# Exploring antibody substitutions against ICEBs1 excisionase

The antibody Fv studied here covers a largely helical surface of ICEBs1 excisionase, a protein from Bacillota. Lysines and glutamates mix with nonpolar side chains on this surface, which also takes in short stretches of loop.

Target sequence: MERQYLTAEDIQEITGVKQTKAYAVIKELNKELEKKGIFTISGRVSKRYFEERTQCKIDTKKDAS

Starting antibody: VH: QVQLQQWGAGLLKPSETLSLTCGVYGESFEDYFWSWVRQPPGKRLEWIGEINYEGDTDYHPSLKSRVTISLDMSKNQFSLNLTSVTAADTAVYFCARFGIFQEDDEPPWGQGTLVTVSS VL: DIQMTQSPSFVSASVGDRVTITCRASQGLNIVFAWYQQKPGKAPKLVIYAAKTLYSGVPSRFSGSGSGTEFTLTISSLQPEDFATYYCQHDMSYMSFGQGTKLEIK

A model of the two together, with the target as the first chain:
Amino acid sequence: MERQYLTAEDIQEITGVKQTKAYAVIKELNKELEKKGIFTISGRVSKRYFEERTQCKIDTKKDAS
Amino acid sequence: QVQLQQWGAGLLKPSETLSLTCGVYGESFEDYFWSWVRQPPGKRLEWIGEINYEGDTDYHPSLKSRVTISLDMSKNQFSLNLTSVTAADTAVYFCARFGIFQEDDEPPWGQGTLVTVSS
Amino acid sequence: DIQMTQSPSFVSASVGDRVTITCRASQGLNIVFAWYQQKPGKAPKLVIYAAKTLYSGVPSRFSGSGSGTEFTLTISSLQPEDFATYYCQHDMSYMSFGQGTKLEIK
Repeated sequence: MERQYLTAEDIQEITGVKQTKAYAVIKELNKELEKKGIFTISGRVSKRYFEERTQCKIDTKKDAS
Repeated sequence: QVQLQQWGAGLLKPSETLSLTCGVYGESFEDYFWSWVRQPPGKRLEWIGEINYEGDTDYHPSLKSRVTISLDMSKNQFSLNLTSVTAADTAVYFCARFGIFQEDDEPPWGQGTLVTVSS
Repeated sequence: DIQMTQSPSFVSASVGDRVTITCRASQGLNIVFAWYQQKPGKAPKLVIYAAKTLYSGVPSRFSGSGSGTEFTLTISSLQPEDFATYYCQHDMSYMSFGQGTKLEIK
């Protein structure tokens, strides 16, 4: 199943940024979504919003083990 | 609007410790990376390192053994210490604020401090 | 370690000219890629961030493009106030800057 949310580890794997920056990305994007009144999950970010905001396409169709 | 002003001694002898301070005016430290960047005469900008609100630091690998960046929340300041300086450390040093996403007023820079290490 | 190479190192152009500056990186990612303008004795100023996004207050004659390992900054109609040194910048595992491109007006 395709995941709808990304973790800091997902962001690190795709972008190569260090963990501190990956968490900062999640926090900033969730602040933007909260200002729009959109549901957020602490520690994760909407995959669709990440791709829209960063112009990065992410393949997350791997099964979670 | 946020403003960064920096100060510290600009003339050093070899083996001394460079110490610079950056005062942050107009906003809090949250959600940003507070950085030091230097520029040797006629050369490219070189990132030294950064600190965030939570005290997490990251340093350029070539400088990691000599650099310390610290945050003083009570004074709204952050600082750079670079130990065991040589002539190669002669540069203009800037403090700067960076966010993950650059937006209006996100990346202010300090005015710069020329640091000269005599031979 | 990410290495960035700008080309050309120097541009001499006339007012009204179209100028393109290229930055190649060993690794690149749009979200952490930016262009800065620096005038003598001044701190750098942000021009383009996230590879393509114009910073607020920067004239629309500036544009950014590229992805992956190659990025460009274009000035569509050069103005006298645009002479400066331009740096590309990325922030992957640590922040790095290109060597700069000095733009002089004929």

Every structure and binding outcome here is a computed prediction, not a measurement. Antibody residues carry H: for the heavy chain or L: for the light chain, and target residues have no prefix. Numbering runs sequentially along each chain.

Initially, H:F33, H:I100 and H:F101 lie against the target between T20 and L29. H:D31 forms salt bridges with K27 and K31, H:D58 with K18, and both H:E50 and L:D91 with K21. The light chain also covers T15, G16, T54 and C56. Each mutant is made from and compared with the reference, the best design so far.

## Mutant 1: L:Y30 and L:L92

With N to Y at position L:30 and M to L at position L:92, the mutant scores level with the reference and is set aside. The tyrosine only grazes T54 and Q55. The leucine trades packing against G16 for faint contact with T15, V17 and K21, while L:L29 loses its packing against C56.

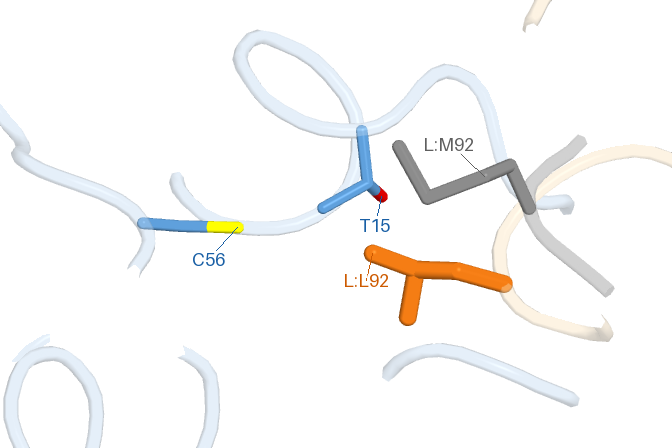
M to L at L:92 near T15 and C56, with the old binder overlaid on the new pose (old side chain gray, new orange, target blue). In every panel, a dashed line is a polar contact in that particular model; some don't hold up in repeat predictions, and the text doesn't count them.

## Mutant 2: H:N104 and L:Y30

Pairing D to N at position H:104 with N to Y at position L:30 leaves predicted binding about the same, so the reference stands. Neither residue at H:104 makes lasting contact, and the tyrosine again just brushes T54 and Q55.

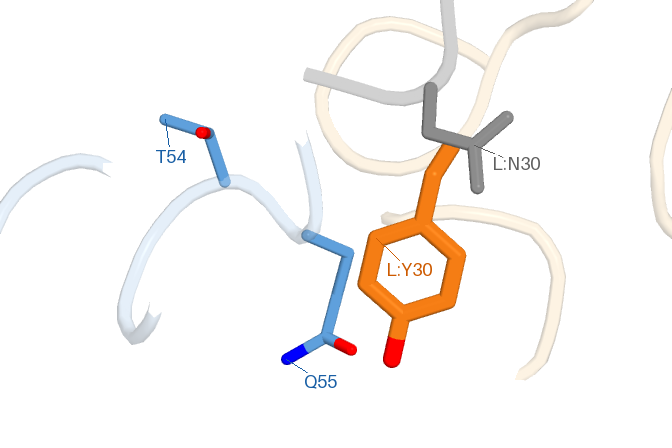
N to Y at L:30 beside T54 and Q55.

## Mutant 3: L:G29, L:Y30 and L:K93

This mutant combines L to G at position L:29, N to Y at position L:30 and S to K at position L:93. It scores above the reference and replaces it.

Glycine gives up the leucine's packing against T15 and C56, but L:Y30 now rests against Q55, with a hydrogen bond between their backbones. L:K93 bonds likewise to T15 and lies against G16, which serine only skimmed. The tyrosine brought no gain in earlier combinations, so a flexible glycine next door may help it settle, though the lysine could also be responsible.

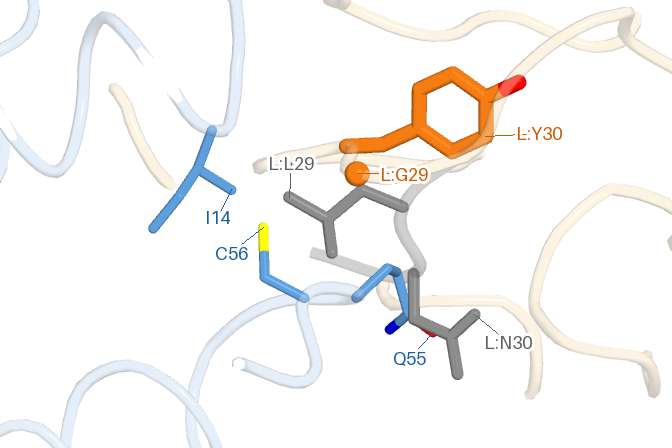
L to G at L:29 and N to Y at L:30, overlaid near I14, Q55 and C56.

## Mutant 4: H:S58 and L:T31

D to S at position H:58 plus I to T at position L:31 is predicted to bind worse, and is dropped. Serine retains little of the aspartate's contact with K18. Threonine exchanges packing against T15 for a backbone hydrogen bond with T54, and the recently gained backbone bonds to Q55 and T15 disappear. A new hydrogen bond has to be weighed against losses nearby.

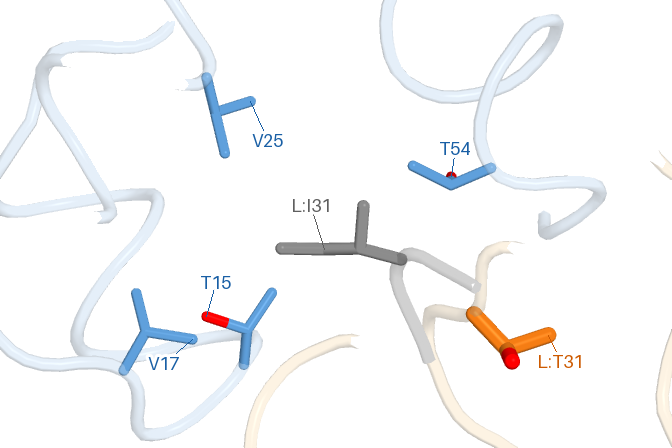
I to T at L:31 with T15, V17, V25 and T54.

## Mutant 5: H:S99 and H:V100

Changing G to S at position H:99 and I to V at position H:100 gives a mutant predicted to bind better, which becomes the reference. Isoleucine lay against A24 and V25, whereas the smaller valine also meets K21 and E28, perhaps by sitting closer to the helix. H:99 has no stable contact before or after, although serine might contribute by restricting the loop.

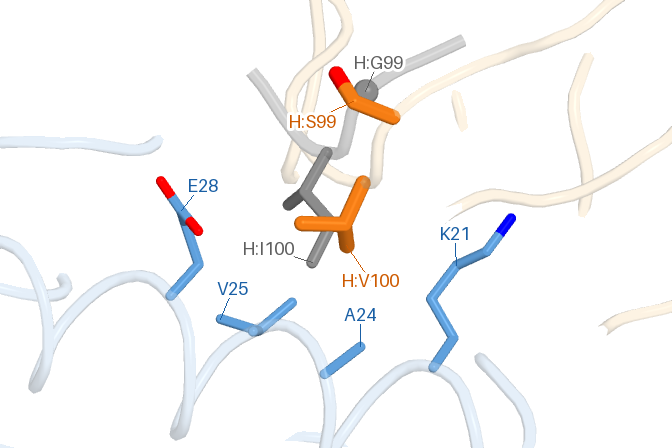
I to V at H:100 and G to S at H:99 with K21, A24, V25 and E28.

## Mutant 6: H:P100 and H:Y101

With V to P at position H:100 and F to Y at position H:101, the design scores below the reference and is discarded. The pose moves, and of valine's partners proline keeps only A24. Phenylalanine reached V25, E28, L29, R53 and T54, but tyrosine holds just E28 and L29. Proline's constrained backbone or tyrosine's added hydroxyl could each spoil the fit.

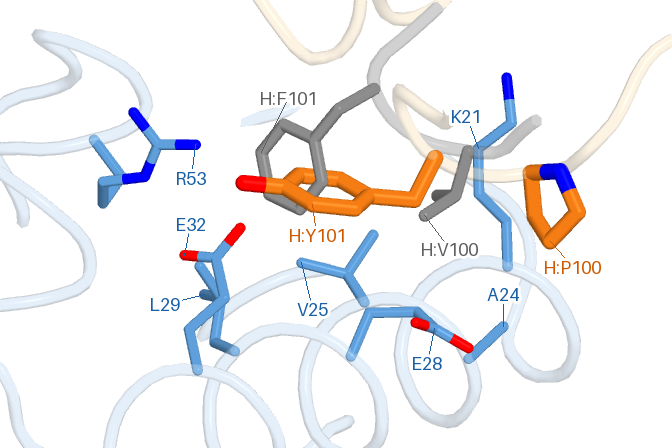
F to Y at H:101 and V to P at H:100 near A24, V25, E28, L29 and R53.

## Mutant 7: H:Y33, H:K101 and L:T91

The substitutions are F to Y at position H:33, F to K at position H:101 and D to T at position L:91. Together they score far below the reference, and none is kept.

H:Y33 stays on K21 but loses A24, and L:T91 loses a faint contact with V17. H:K101 forms a salt bridge with E32, yet abandons V25, L29 and T54 and brings positive charge near R53. The salt bridge seems poor compensation for the ring's packing.

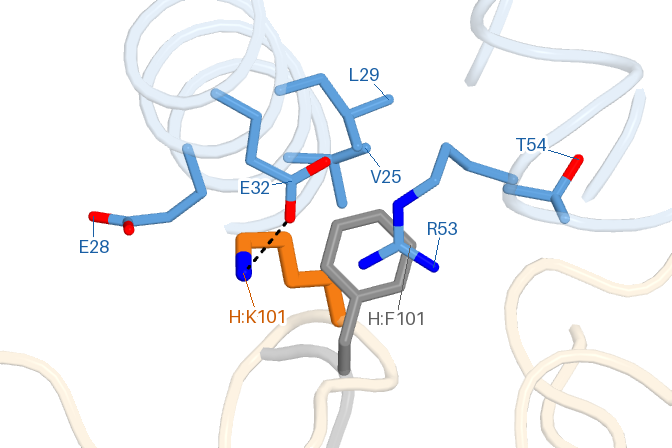
F to K at H:101 with V25, E28, L29, E32, R53 and T54.

## Mutant 8: H:S50 and L:V29

A mutant carrying E to S at position H:50 and G to V at position L:29 is predicted to bind far worse, leaving the reference in place. Serine loses the salt bridge to K21, and valine retains none of glycine's slight contacts. The antibody shifts, breaking hydrogen bonds to K18 and T20. H:E50 may anchor the pose, though the valine's effect cannot be separated.

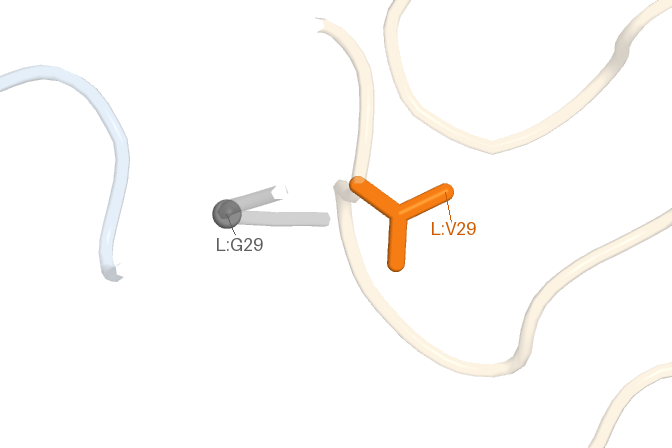
G to V at L:29 in overlay, with no target residue near enough to draw.

## Mutant 9: H:P33 and H:G50

F to P at position H:33 with E to G at position H:50 scores far below the reference and is not retained. The ring's packing against K21 and A24 vanishes along with the salt bridge to K21, and the pose changes. A lysine offers both a hydrocarbon stem and a charged tip, and these residues plausibly served both.

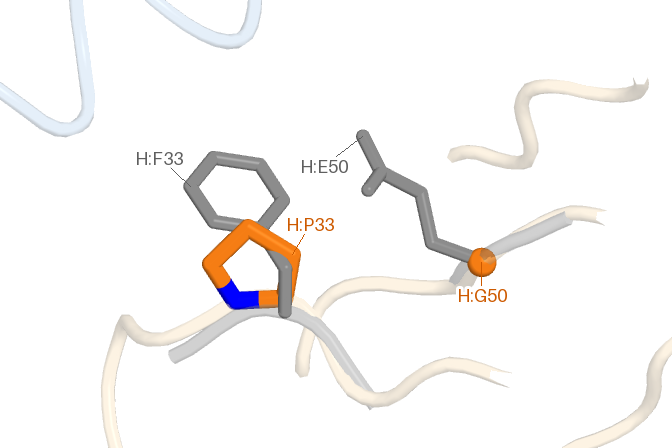
F to P at H:33 and E to G at H:50 in overlay, with no target residue in drawing range.

## Mutant 10: H:L33 and H:E101

After F to L at position H:33 and F to E at position H:101, predicted binding is worse, so the reference holds. Leucine keeps K21 but not A24. Glutamate leaves the patch around V25 and L29 to lie against K31 and pair with K35. The antibody moves, and L:D91 replaces H:E50 as the salt-bridge partner of K21. Neither charge seems to suit H:101.

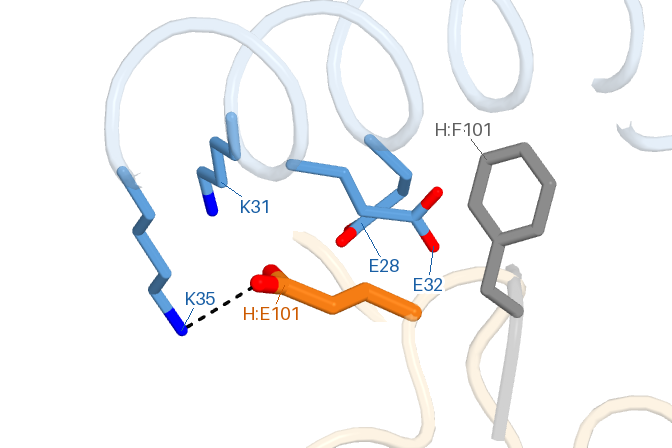
F to E at H:101, overlaid near E28, K31, E32 and K35.

## Mutant 11: L:P31 and L:Y33

Introducing I to P at position L:31 and F to Y at position L:33 puts the score far below the reference, and both are dropped. Isoleucine covered T15, V17 and V25, whereas proline merely grazes T54. L:Y33 loses a slight contact with Q55, and L:Y30 loses both its packing and its backbone bond there. Proline may distort the loop as well as remove nonpolar contact.

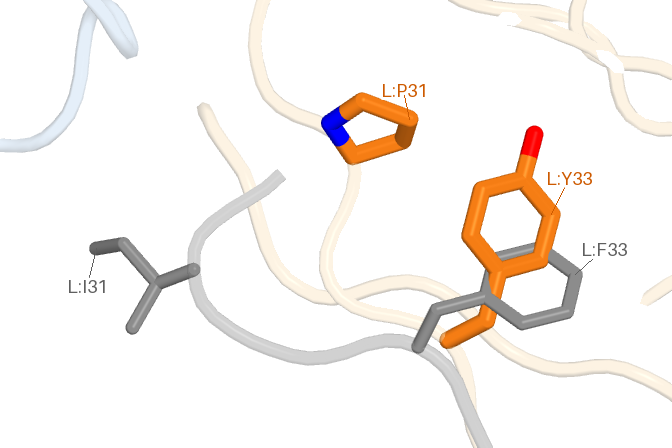
I to P at L:31 and F to Y at L:33 in overlay, with no target residue close enough to show.

## Mutant 12: L:N91 and L:L92

With D to N at position L:91 and M to L at position L:92, the mutant scores above the reference and takes its place. Methionine lay against T15, and leucine adds V17 and a backbone hydrogen bond to K21. The faint contact at L:91 moves from V17 to K21. H:V100 and H:F101 gain backbone hydrogen bonds to E28, although the H:E103 salt bridge to R53 and the L:Y30 bond to Q55 are lost.

The same leucine brought no gain in mutant 1, suggesting that the asparagine or the altered surroundings matter.

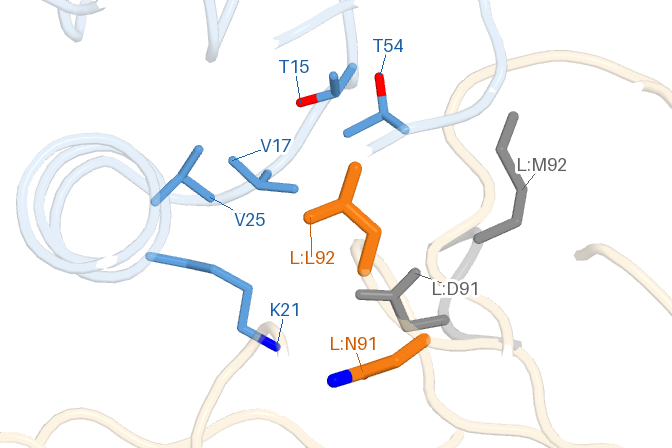
M to L at L:92 and D to N at L:91, overlaid near T15, V17, K21, V25 and T54.

## Mutant 13: H:G99, H:L101 and H:G104

Here S to G at position H:99 joins F to L at position H:101 and D to G at position H:104. The result is predicted to bind far worse and is discarded.

Leucine holds E28 and L29 but misses V25, R53 and T54. H:D104 by now forms salt bridges with K31 and K35, which glycine removes. H:99 grazes E28 either way. Lost packing, lost charge pairing and a floppier loop could all contribute.

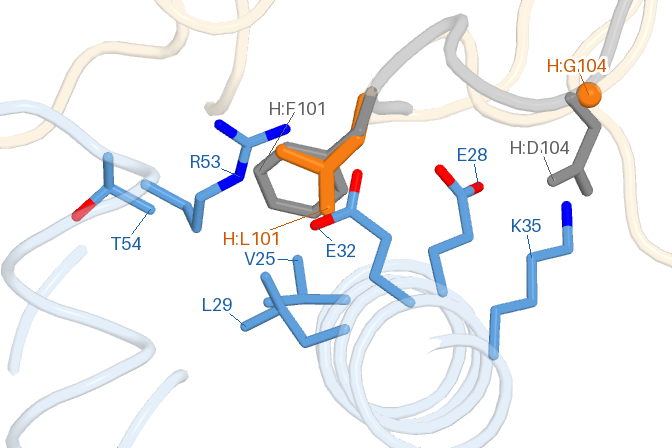
F to L at H:101 and D to G at H:104 near V25, E28, L29, K35, R53 and T54.

## Mutant 14: H:E31, H:I100 and L:L91

Combining D to E at position H:31, V to I at position H:100 and N to L at position L:91 scores far below the reference, which stays. H:E31 adds a salt bridge with K31, and H:I100 adds packing against A24. L:91 loses its faint touch on K21, and H:D56 its packing against T20. These contacts do not explain so large a drop.

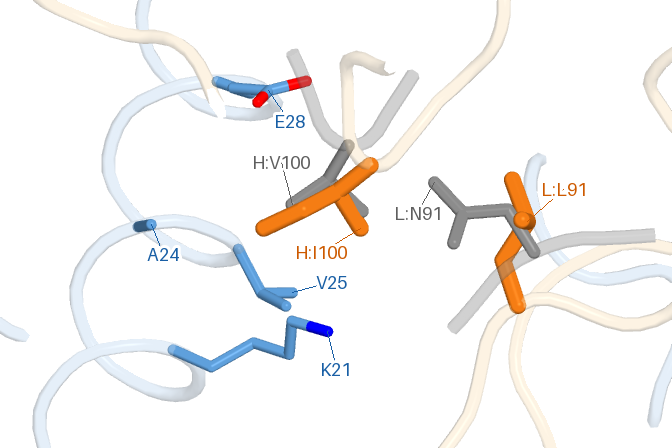
V to I at H:100 and N to L at L:91 with K21, A24, V25 and E28.

## Mutant 15: H:T56 and L:W92

D to T at position H:56 with L to W at position L:92 is predicted to bind worse and is set aside. Threonine rests against T20 as aspartate did. Tryptophan keeps T15 and reaches I14 and T54, but gives up V17 and the hydrogen bond to K21. L:I31 also loses its backbone bond with T54, so the ring may be too bulky here.

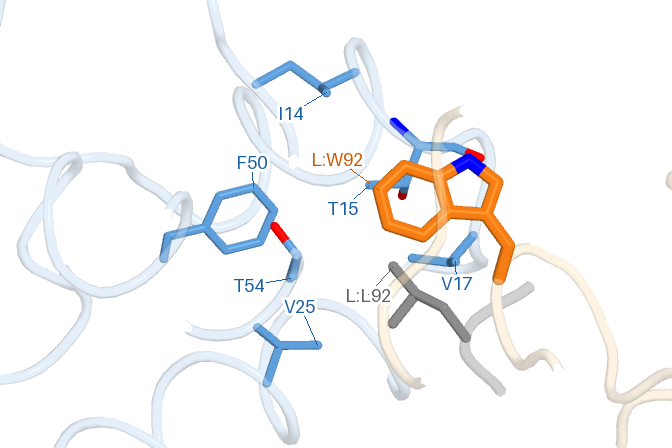
L to W at L:92 with I14, T15, V17, V25, F50 and T54.

## Mutant 16: H:S54 and H:I103

With E to S at position H:54 and E to I at position H:103, the mutant scores on a par with the reference and is not adopted. H:54 only brushes T20 in either form. Isoleucine removes a negative charge near E32 and adds packing against E28, while H:D56 loosens from T20 and L:K93 from G16. The gains and losses may cancel.

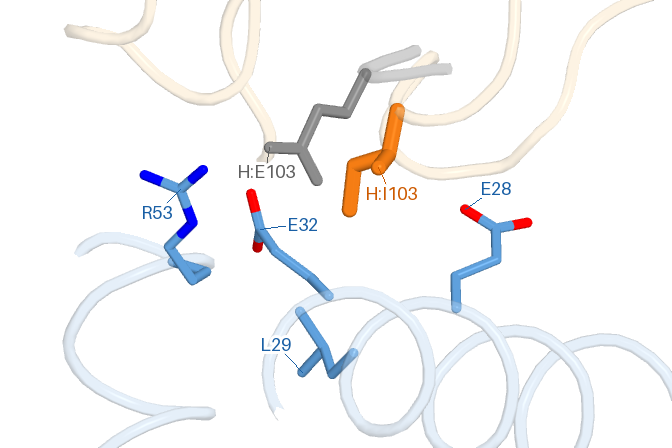
E to I at H:103 with E28, L29, E32 and R53.

## The resulting design

Mutant 12 is the best overall. It carries H:S99, H:V100, L:G29, L:Y30, L:N91, L:L92 and L:K93, and is predicted to bind far better than the starting antibody, with moderate confidence in the modelled interface.

Final sequences: VH: QVQLQQWGAGLLKPSETLSLTCGVYGESFEDYFWSWVRQPPGKRLEWIGEINYEGDTDYHPSLKSRVTISLDMSKNQFSLNLTSVTAADTAVYFCARFSVFQEDDEPPWGQGTLVTVSS VL: DIQMTQSPSFVSASVGDRVTITCRASQGGYIVFAWYQQKPGKAPKLVIYAAKTLYSGVPSRFSGSGSGTEFTLTISSLQPEDFATYYCQHNLKYMSFGQGTKLEIK

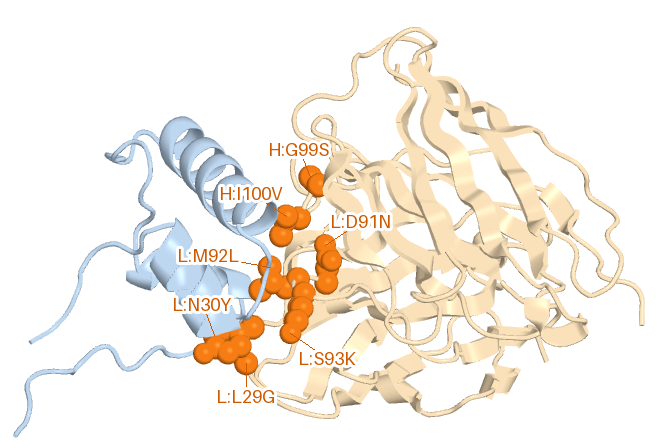
The final complex, with the target pale blue, the antibody pale orange and side chains that differ from the start as orange spheres.

## What this target wants from a binder

Along the target's helix, the predictions favor compact valine at H:100 against V25 and E28, and phenylalanine at H:101 reaching onward to L29, R53 and T54. They also favor phenylalanine at H:33 and glutamate at H:50 around K21. Acidic side chains at H:31 and H:104 complement K27, K31 and K35.

In the light chain, the favored arrangement has glycine at L:29 beside tyrosine at L:30, which ends up against I14, T15, F50 and C56. L:Y30 and L:I31 bond to the backbone of T54, and a medium-sized leucine at L:92, next to asparagine at L:91, covers T15 and V17.

The predictions argue against replacing H:F101, removing the charge at H:50, placing proline at H:33, H:100 or L:31, or enlarging L:92 to tryptophan. Because the substitutions all came in combinations, each preference is an inference. Overall, the predictions favor keeping close packing and backbone hydrogen bonds over trading them for a new salt bridge.